# Fitting a nanobody to a DUF4268 protein

A surface that mixes aromatic rings and methionines with acids and amides poses a chemical problem: a binder must cover the greasy parts without stranding polar groups away from water. The target here, a DUF4268 domain-containing protein from Dyadobacter (possibly a single domain of it), offered such a surface across helices, strands and loops. All structures were models, and the effects on binding were computed from them rather than measured.

Target sequence: MDKNLQIPGLYIIRYETADVVPAPFSHYYALKLHIVSETKLDVDFELRYTDRDEISEDEIYDEGFTTDDDYKWRGNVPVIWLKEFEEIFTSSKTIRKREENEYEDFVEIELEENEKRVTIYPVDKERWSYFLQEMMQAIFEASGREKPFELTYLEIDGDHKSRIDLKASFANKAFTISKDSGAAHPLEWDQLQKIMDTVYRAEFVADNASESKPSKRGKYLTAGDGLWYQMGVAVLETTSKSRDLEKIDALFSTLASKI

Starting nanobody: QVQLQESGGGLVQAGGSLRLSCAASGRLFNHYIMGWFRQAPGKEREFVATINWSGGFPYYTDSVKGRFTISRDNAKNTVYLQMNSLKPDDTAVYYCAAGAGFLIRKLSEDEVHYWGQGTQVTVSS

Backbone model:
Amino acid sequence: MDKNLQIPGLYIIRYETADVVPAPFSHYYALKLHIVSETKLDVDFELRYTDRDEISEDEIYDEGFTTDDDYKWRGNVPVIWLKEFEEIFTSSKTIRKREENEYEDFVEIELEENEKRVTIYPVDKERWSYFLQEMMQAIFEASGREKPFELTYLEIDGDHKSRIDLKASFANKAFTISKDSGAAHPLEWDQLQKIMDTVYRAEFVADNASESKPSKRGKYLTAGDGLWYQMGVAVLETTSKSRDLEKIDALFSTLASKI
Amino acid sequence: QVQLQESGGGLVQAGGSLRLSCAASGRLFNHYIMGWFRQAPGKEREFVATINWSGGFPYYTDSVKGRFTISRDNAKNTVYLQMNSLKPDDTAVYYCAAGAGFLIRKLSEDEVHYWGQGTQVTVSS
């Protein structure tokens, strides 16, 4: 009845795509959470694609996959991920009997109860799928498989030069701002999506961007892709009525005023 | 300019298959969640599927799970929707969509930054 985490404890979350999902998309993974203490969480992650021996290599590549998509990672993660797991685990409704549905993805949680390993099944599979995606993104960033979010806003106005760097990391679940290579300051994690919404709503034109760091008067964005996008030249309004560039300016002005 | 262009729509008999494509012009494809919406005659546009920039995490509305598969090819800046076991209820204009983000979940219409022009899919009984 009581849904508290056991610390120390071992929780194994297993995910499998629905039975009807074909290769090369079908897969399963296991996320082993070794809760060592209230401040230390070790992770053992294994992802395997299934049924790919039933299709050709050309079919795998045609869908944007490779023959080397299986993945393993082992390491520790910041304590914030223990807190995230505790929240979803303690607030989730679970059942003791496996549901069979060929059209639904499968999620199970193995844990210790009364000195025995038992398996339970979360009712809200969508919520758990979202949590698992967050953990996988954190793992991919921690392993170097994927890059954290980066965005730089640079203003050049005569002798004045102002640079704002935004960085978001799922590995650390941290969102930060820094000005002119100064100290990083925390931003609220839930602002990340809104900031991306505001900036990426404008039209980015790679052909108008520069590979060279700018020196001329203007306002510039870069997302760490090696290109600098000048506002009004490579960052354009999406319609004749839009005010995307004004909103971007206002956003960075507001963010800079907090530091 | 930046555009999403759909192709692959058409007329198909129930039980058949179609593959939709959505080409994105030269953008940072990996900074967007890509997806598909559809609008049947007389109905509101509804979410169908999304896929994140890495291509590993598709998400589907319940009515298409197991029948539809979303994928992407970053080398071609293209997103696909493979539609199998088509039903007359799948008849709609299918729209490619893009919104900023890293994680996959259902996109709402107000989170979409770019829409394609749409491609008609008609499933006859």

Numbering is sequential along each chain and follows no antibody scheme. In the starting model, the nanobody's CDR1 lay against target Y200, CDR2 reached target E126, Q133 and M136, and CDR3 stretched from target Y130 to R201. The framework also touched target F25 and E63. Each trial changed the reference, meaning the best design up to that point.

## Trial 1: R27H+G101Q+Y114E

With R27H+G101Q+Y114E, predicted binding was reduced. Binder R27 in CDR1 had only grazed target F204, and G101 in CDR3 had skimmed target Q193 and M196. Binder Y114, also in CDR3, had hydrogen-bonded to the backbone of target A202 and rested on T238.

The variant could not be placed reliably on the target, so its contacts were unknown. Trading a ring for an acid near target E203 may have been costly, but no change was isolated. The starting design remained the reference.

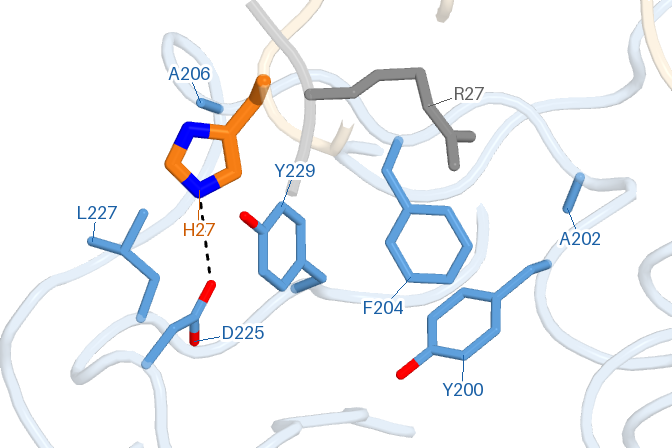
R27H near target F204, D225 and L227, with the old side chain gray, the new one orange and target residues blue. The close-ups each come from a single predicted structure, whose polar contacts are dashed; the text goes by what most predictions agree on, which may be fewer bonds.

## Trial 2: A100H+G101F

The CDR3 pair A100H+G101F gave a poorer predicted binder. Binder A100 had nestled against target M196 and Y200, with its backbone hydrogen-bonded to Q193, while G101 made only glancing contact. Again, no trustworthy binding geometry emerged. Adjacent rings may have crowded a stretch that had lain close to the target helix. Both changes were dropped.

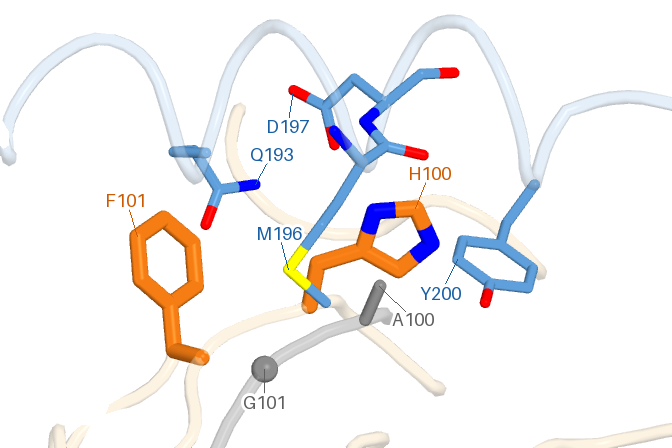
A100H+G101F beside target Q193, M196, D197 and Y200.

## Trial 3: G99A+G101F

G99A+G101F, also in CDR3, improved predicted binding. Binder position 99 had no lasting target contact as either glycine or alanine. The new F101 leaned on target Q193, and framework D73 gained contact with target G64, although binder A100 lost M196.

Alanine restricts the backbone more than glycine and may have steadied the loop, but its share could not be separated from the ring's. Since F101 was acceptable here, A100H became the likelier cause of the previous loss. This variant became the reference.

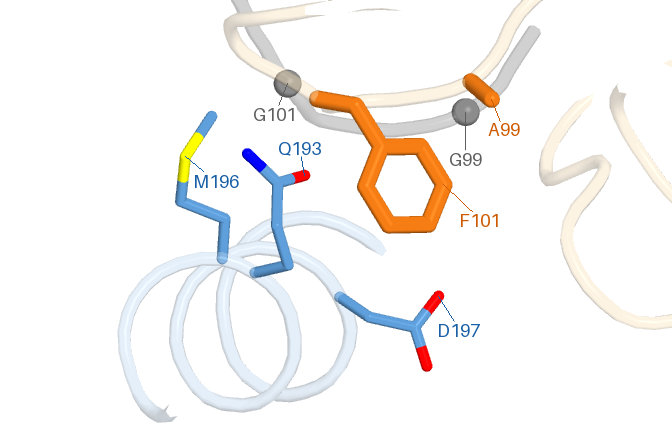
G99A+G101F with target Q193, M196 and D197.

## Trial 4: Y114F

Y114F left predicted binding essentially unchanged. In this reference, binder Y114 only brushed target Y200 and A202, and phenylalanine likewise brushed Y200 and R201. The hydroxyl therefore seemed dispensable. Contacts also shuffled in CDR1, where binder L28 gained target F204 as F29 lost it. Tyrosine was retained.

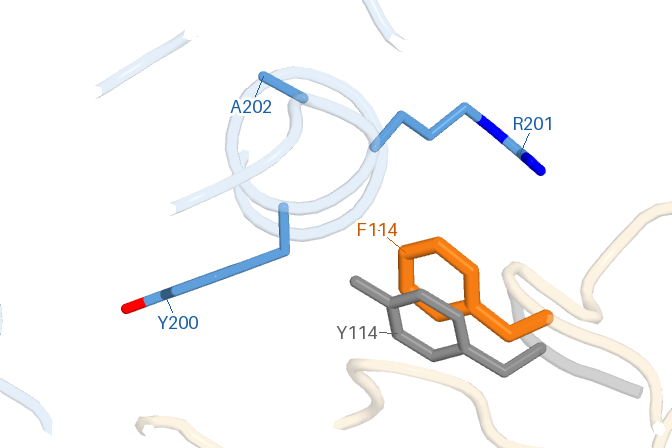
Y114F next to target Y200, R201 and A202.

## Trial 5: H31N+G55N+F101G

H31N+G55N+F101G produced a better predicted binder. In CDR1, H31 had lain on target M196 and Y200, whereas N31 held no consistent contact. In CDR2, G55 had lacked a partner, and N55 lightly touched target Y49, F65 and F140. Restoring binder G101 gave up the ring's packing on target Q193.

The changed residues' own contacts did not explain the gain. Their neighbors offered a clue: binder S54 gained a hydrogen bond to target E146, and binder F57 reached target H27 and L47 while leaving Y29. CDR2 may have settled more favorably. All three changes were carried forward, along with the earlier A99.

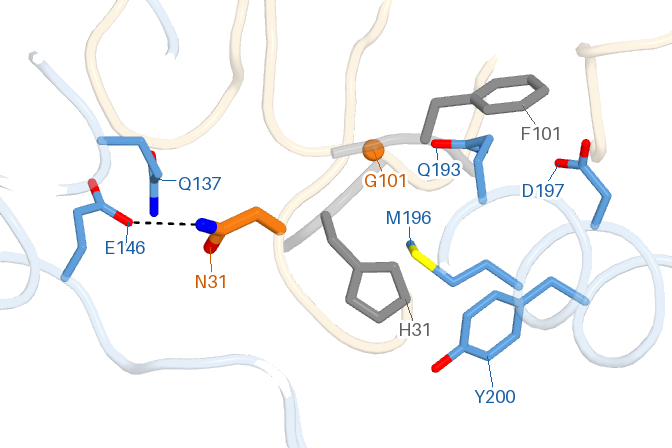
H31N+F101G among target E146, Q193, M196 and Y200.

## Trial 6: I104T

After I104T in CDR3, predicted binding stayed about the same. Binder I104 had hydrogen-bonded to target Q133 through its backbone. Threonine kept that bond and added another through its hydroxyl, while binder F57 slipped off target H27 and L47 toward Y29 and Q133. A new hydrogen bond often just replaces one to water, which may explain the lack of benefit. Isoleucine stayed.

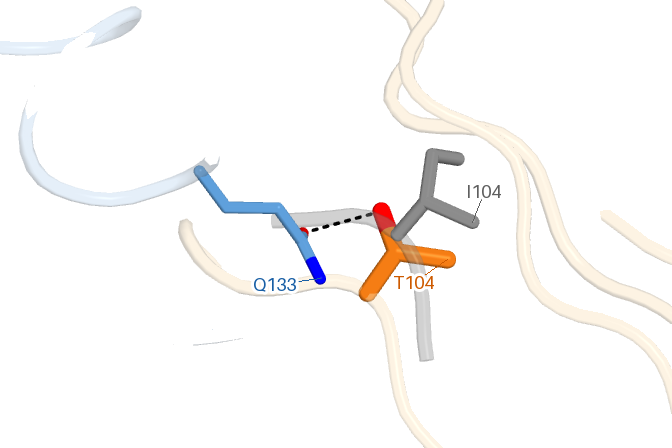
I104T alongside target Q133.

## Trial 7: P58T

Predicted binding was improved by P58T in CDR2. Proline had made no persistent target contact, but threonine packed against target F25. Binder K65, in the framework, also gained a salt bridge to target D105, and backbone bonding near the nanobody's N-terminus moved from target F204 to E203.

Threonine's methyl group suits an aromatic neighbor, and removing proline's ring may have let the loop adjust. This single change entered the reference.

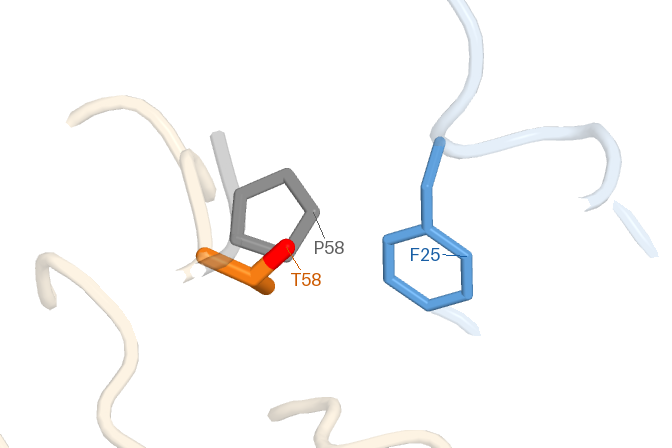
P58T with target F25.

## Trial 8: F57L

F57L reduced predicted binding. Binder F57 in CDR2 had bridged target L47 and M136, whereas leucine reached only M136. Binder N31 also lost contact with target Y200. Leucine is hydrophobic too, so the loss suggested that this spot called for the reach and flat shape of a phenyl ring. The reference kept F57.

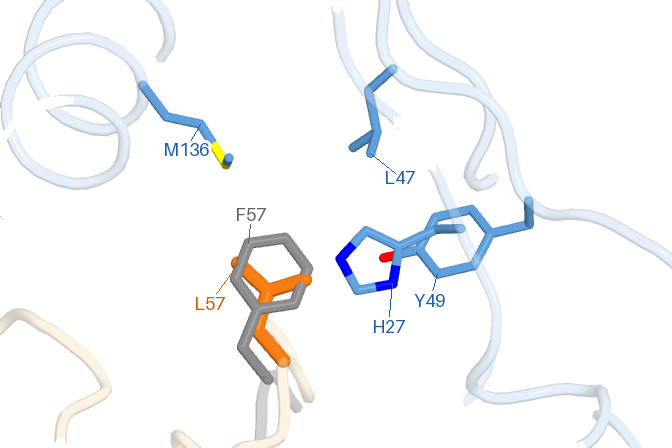
F57L amid target H27, L47, Y49 and M136.

## Trial 9: Y32F+N55I

With Y32F+N55I, predicted binding was effectively unchanged. Binder F32 in CDR1 still lay against target Y200 but lacked the tyrosine's hydrogen bond to its backbone. Binder I55 packed on target M136 and F140, where asparagine had merely skirted Y49 and E146. Binder R27 lost a salt bridge to target D225.

Added hydrophobic contact may have offset the polar losses, or each change may have mattered little. Neither was adopted.

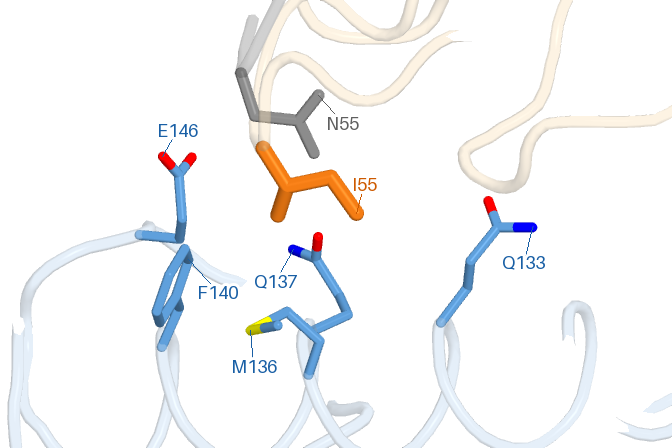
N55I near target M136, F140 and E146.

## Trial 10: Y59N

The CDR2 change Y59N made a poorer predicted binder. Binder Y59 had hydrogen-bonded to target E126, and asparagine found no regular partner. An amide can also donate a hydrogen bond to a carboxylate, but this side chain was probably too short to span the gap. Y59 was kept.

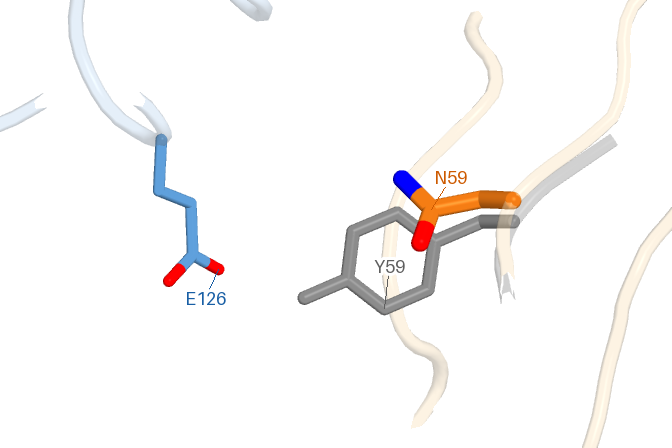
Y59N and target E126.

## Trial 11: F29M

For F29M in CDR1, predicted binding remained about level. Binder F29 had sat among target Y200, F204, A223 and Y229, while methionine maintained none of those contacts. Its neighbors may have compensated, since binder L28 picked up target F204 and D225, and R27 gained L227. A well-surrounded ring was thus not necessarily an essential one. The reference was left as it stood.

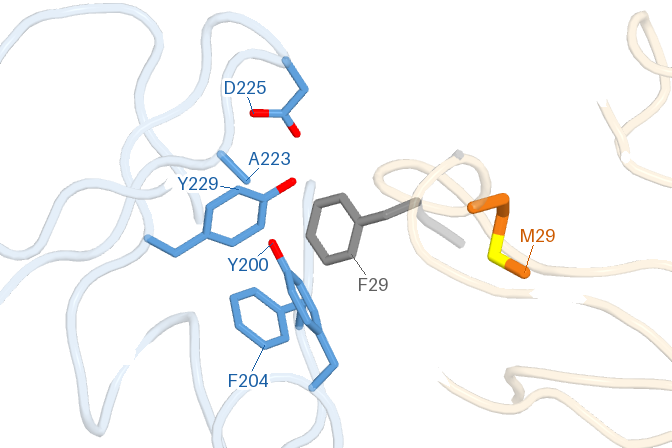
F29M by target Y200, F204, A223 and Y229.

## Trial 12: F102V+H113Q

F102V+H113Q, both in CDR3, improved predicted binding. Binder F102 had touched target F149, F170, L192 and M196; the smaller valine kept F170 and added Q137. Binder H113 had hydrogen-bonded to target D197 and packed on both it and Y200. Glutamine stayed against D197 but bonded to its backbone instead.

Elsewhere, binder N31 gained contact with target M196, and the backbone of N55 bonded to target Y49. Less bulk at binder position 102 may have let the other loops seat better, though neither change could be credited alone. The pair joined the reference.

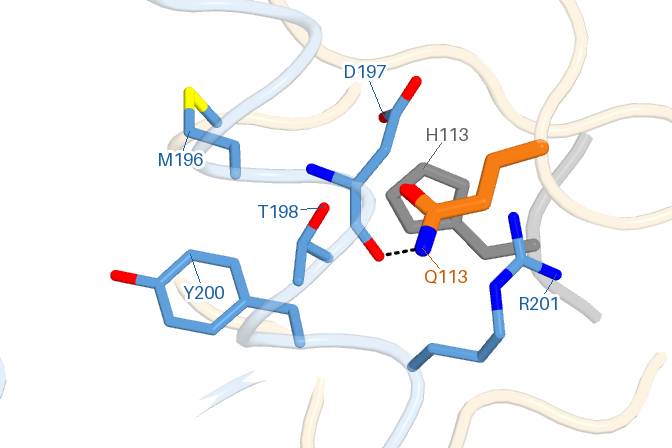
H113Q near target M196, D197, Y200 and R201.

## Trial 13: Y32F+S54T+F57Y

Y32F+S54T+F57Y greatly reduced predicted binding. Binder position 32 packed on target Y200 with either ring, but T54 scarcely reached target E146, to which serine had hydrogen-bonded. Binder F57 had been enclosed by target H27, Y29, L47, Y49 and M136. Tyrosine retained Y29 and M136 and met Q133, but lost the rest.

The nanobody shifted on the target, and binder N55 lost its bond to target Y49. Because Y32F had been tolerated alongside N55I, the CDR2 changes were the likelier cause: an added hydroxyl or methyl may not have fitted. None was kept.

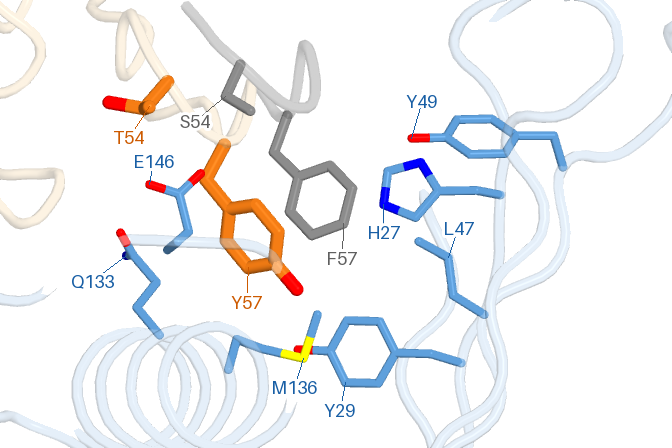
S54T+F57Y with target H27, Y29, L47, Y49, M136 and E146.

## Trial 14: Y32H+F57I

Y32H+F57I was a much poorer predicted binder. Binder H32 hardly met target Y200, on which tyrosine had rested. Binder I57 touched target Q133 and M136 but abandoned H27, Y29, L47 and Y49. The binding orientation moved, and binder N55 and K65 lost their hydrogen bonds to target Y49 and Y103, respectively.

As with leucine, an aliphatic side chain seemed unable to fill the ring's place, although Y32H may have contributed. The reference stood.

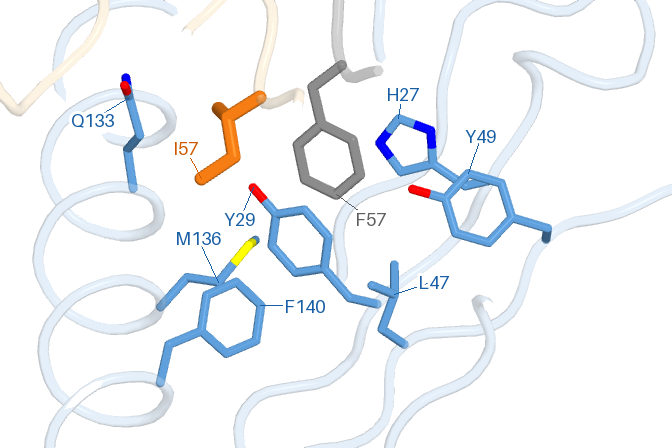
F57I among target H27, Y29, L47, Y49, Q133 and M136.

## The resulting design

The best design came from trial 12 and carried H31N+G55N+P58T+G99A+F102V+H113Q. It was a far better predicted binder than the start, with a confidently modelled interface.

Final nanobody: QVQLQESGGGLVQAGGSLRLSCAASGRLFNNYIMGWFRQAPGKEREFVATINWSNGFTYYTDSVKGRFTISRDNAKNTVYLQMNSLKPDDTAVYYCAAAAGVLIRKLSEDEVQYWGQGTQVTVSS

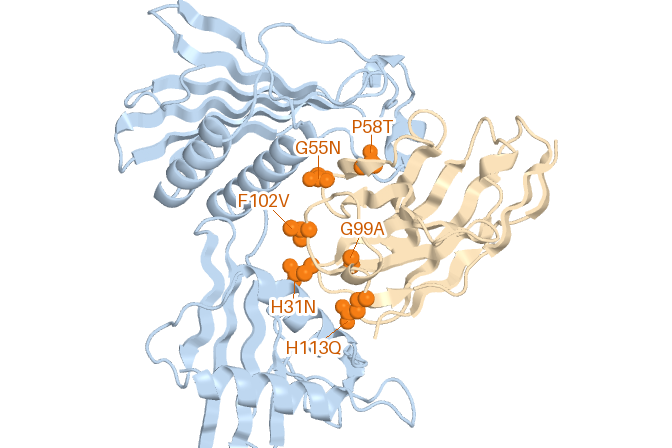
The final complex, with the target pale blue, the binder pale orange and side chains that differ from the start as orange spheres.

## What this target wants

The predictions favored CDR2 as an anchor. They preferred phenylalanine at binder position 57, in the pocket of target H27, Y29, L47, Y49 and M136; threonine at 58, against target F25; and the long reach of tyrosine at 59, toward target E126. Binder S54 and N55 supplied hydrogen bonds to target E146 and Y49.

In CDR3, the favored design had small residues at 99 to 101, hydrophobic V102 and L103 against target F170, and polar Q113 at target D197, though none of these was tested alone. In CDR1, it kept a six-membered ring at 32 against target Y200. Binder positions 29, 104 and 114 each tolerated a conservative or similarly sized replacement.

The predictions argued against replacing binder F57 or shortening Y59 and, less firmly, against bulk at 100, threonine at 54, histidine at 32 or an acid at 114. Extra contacts alone did not ensure better predicted binding.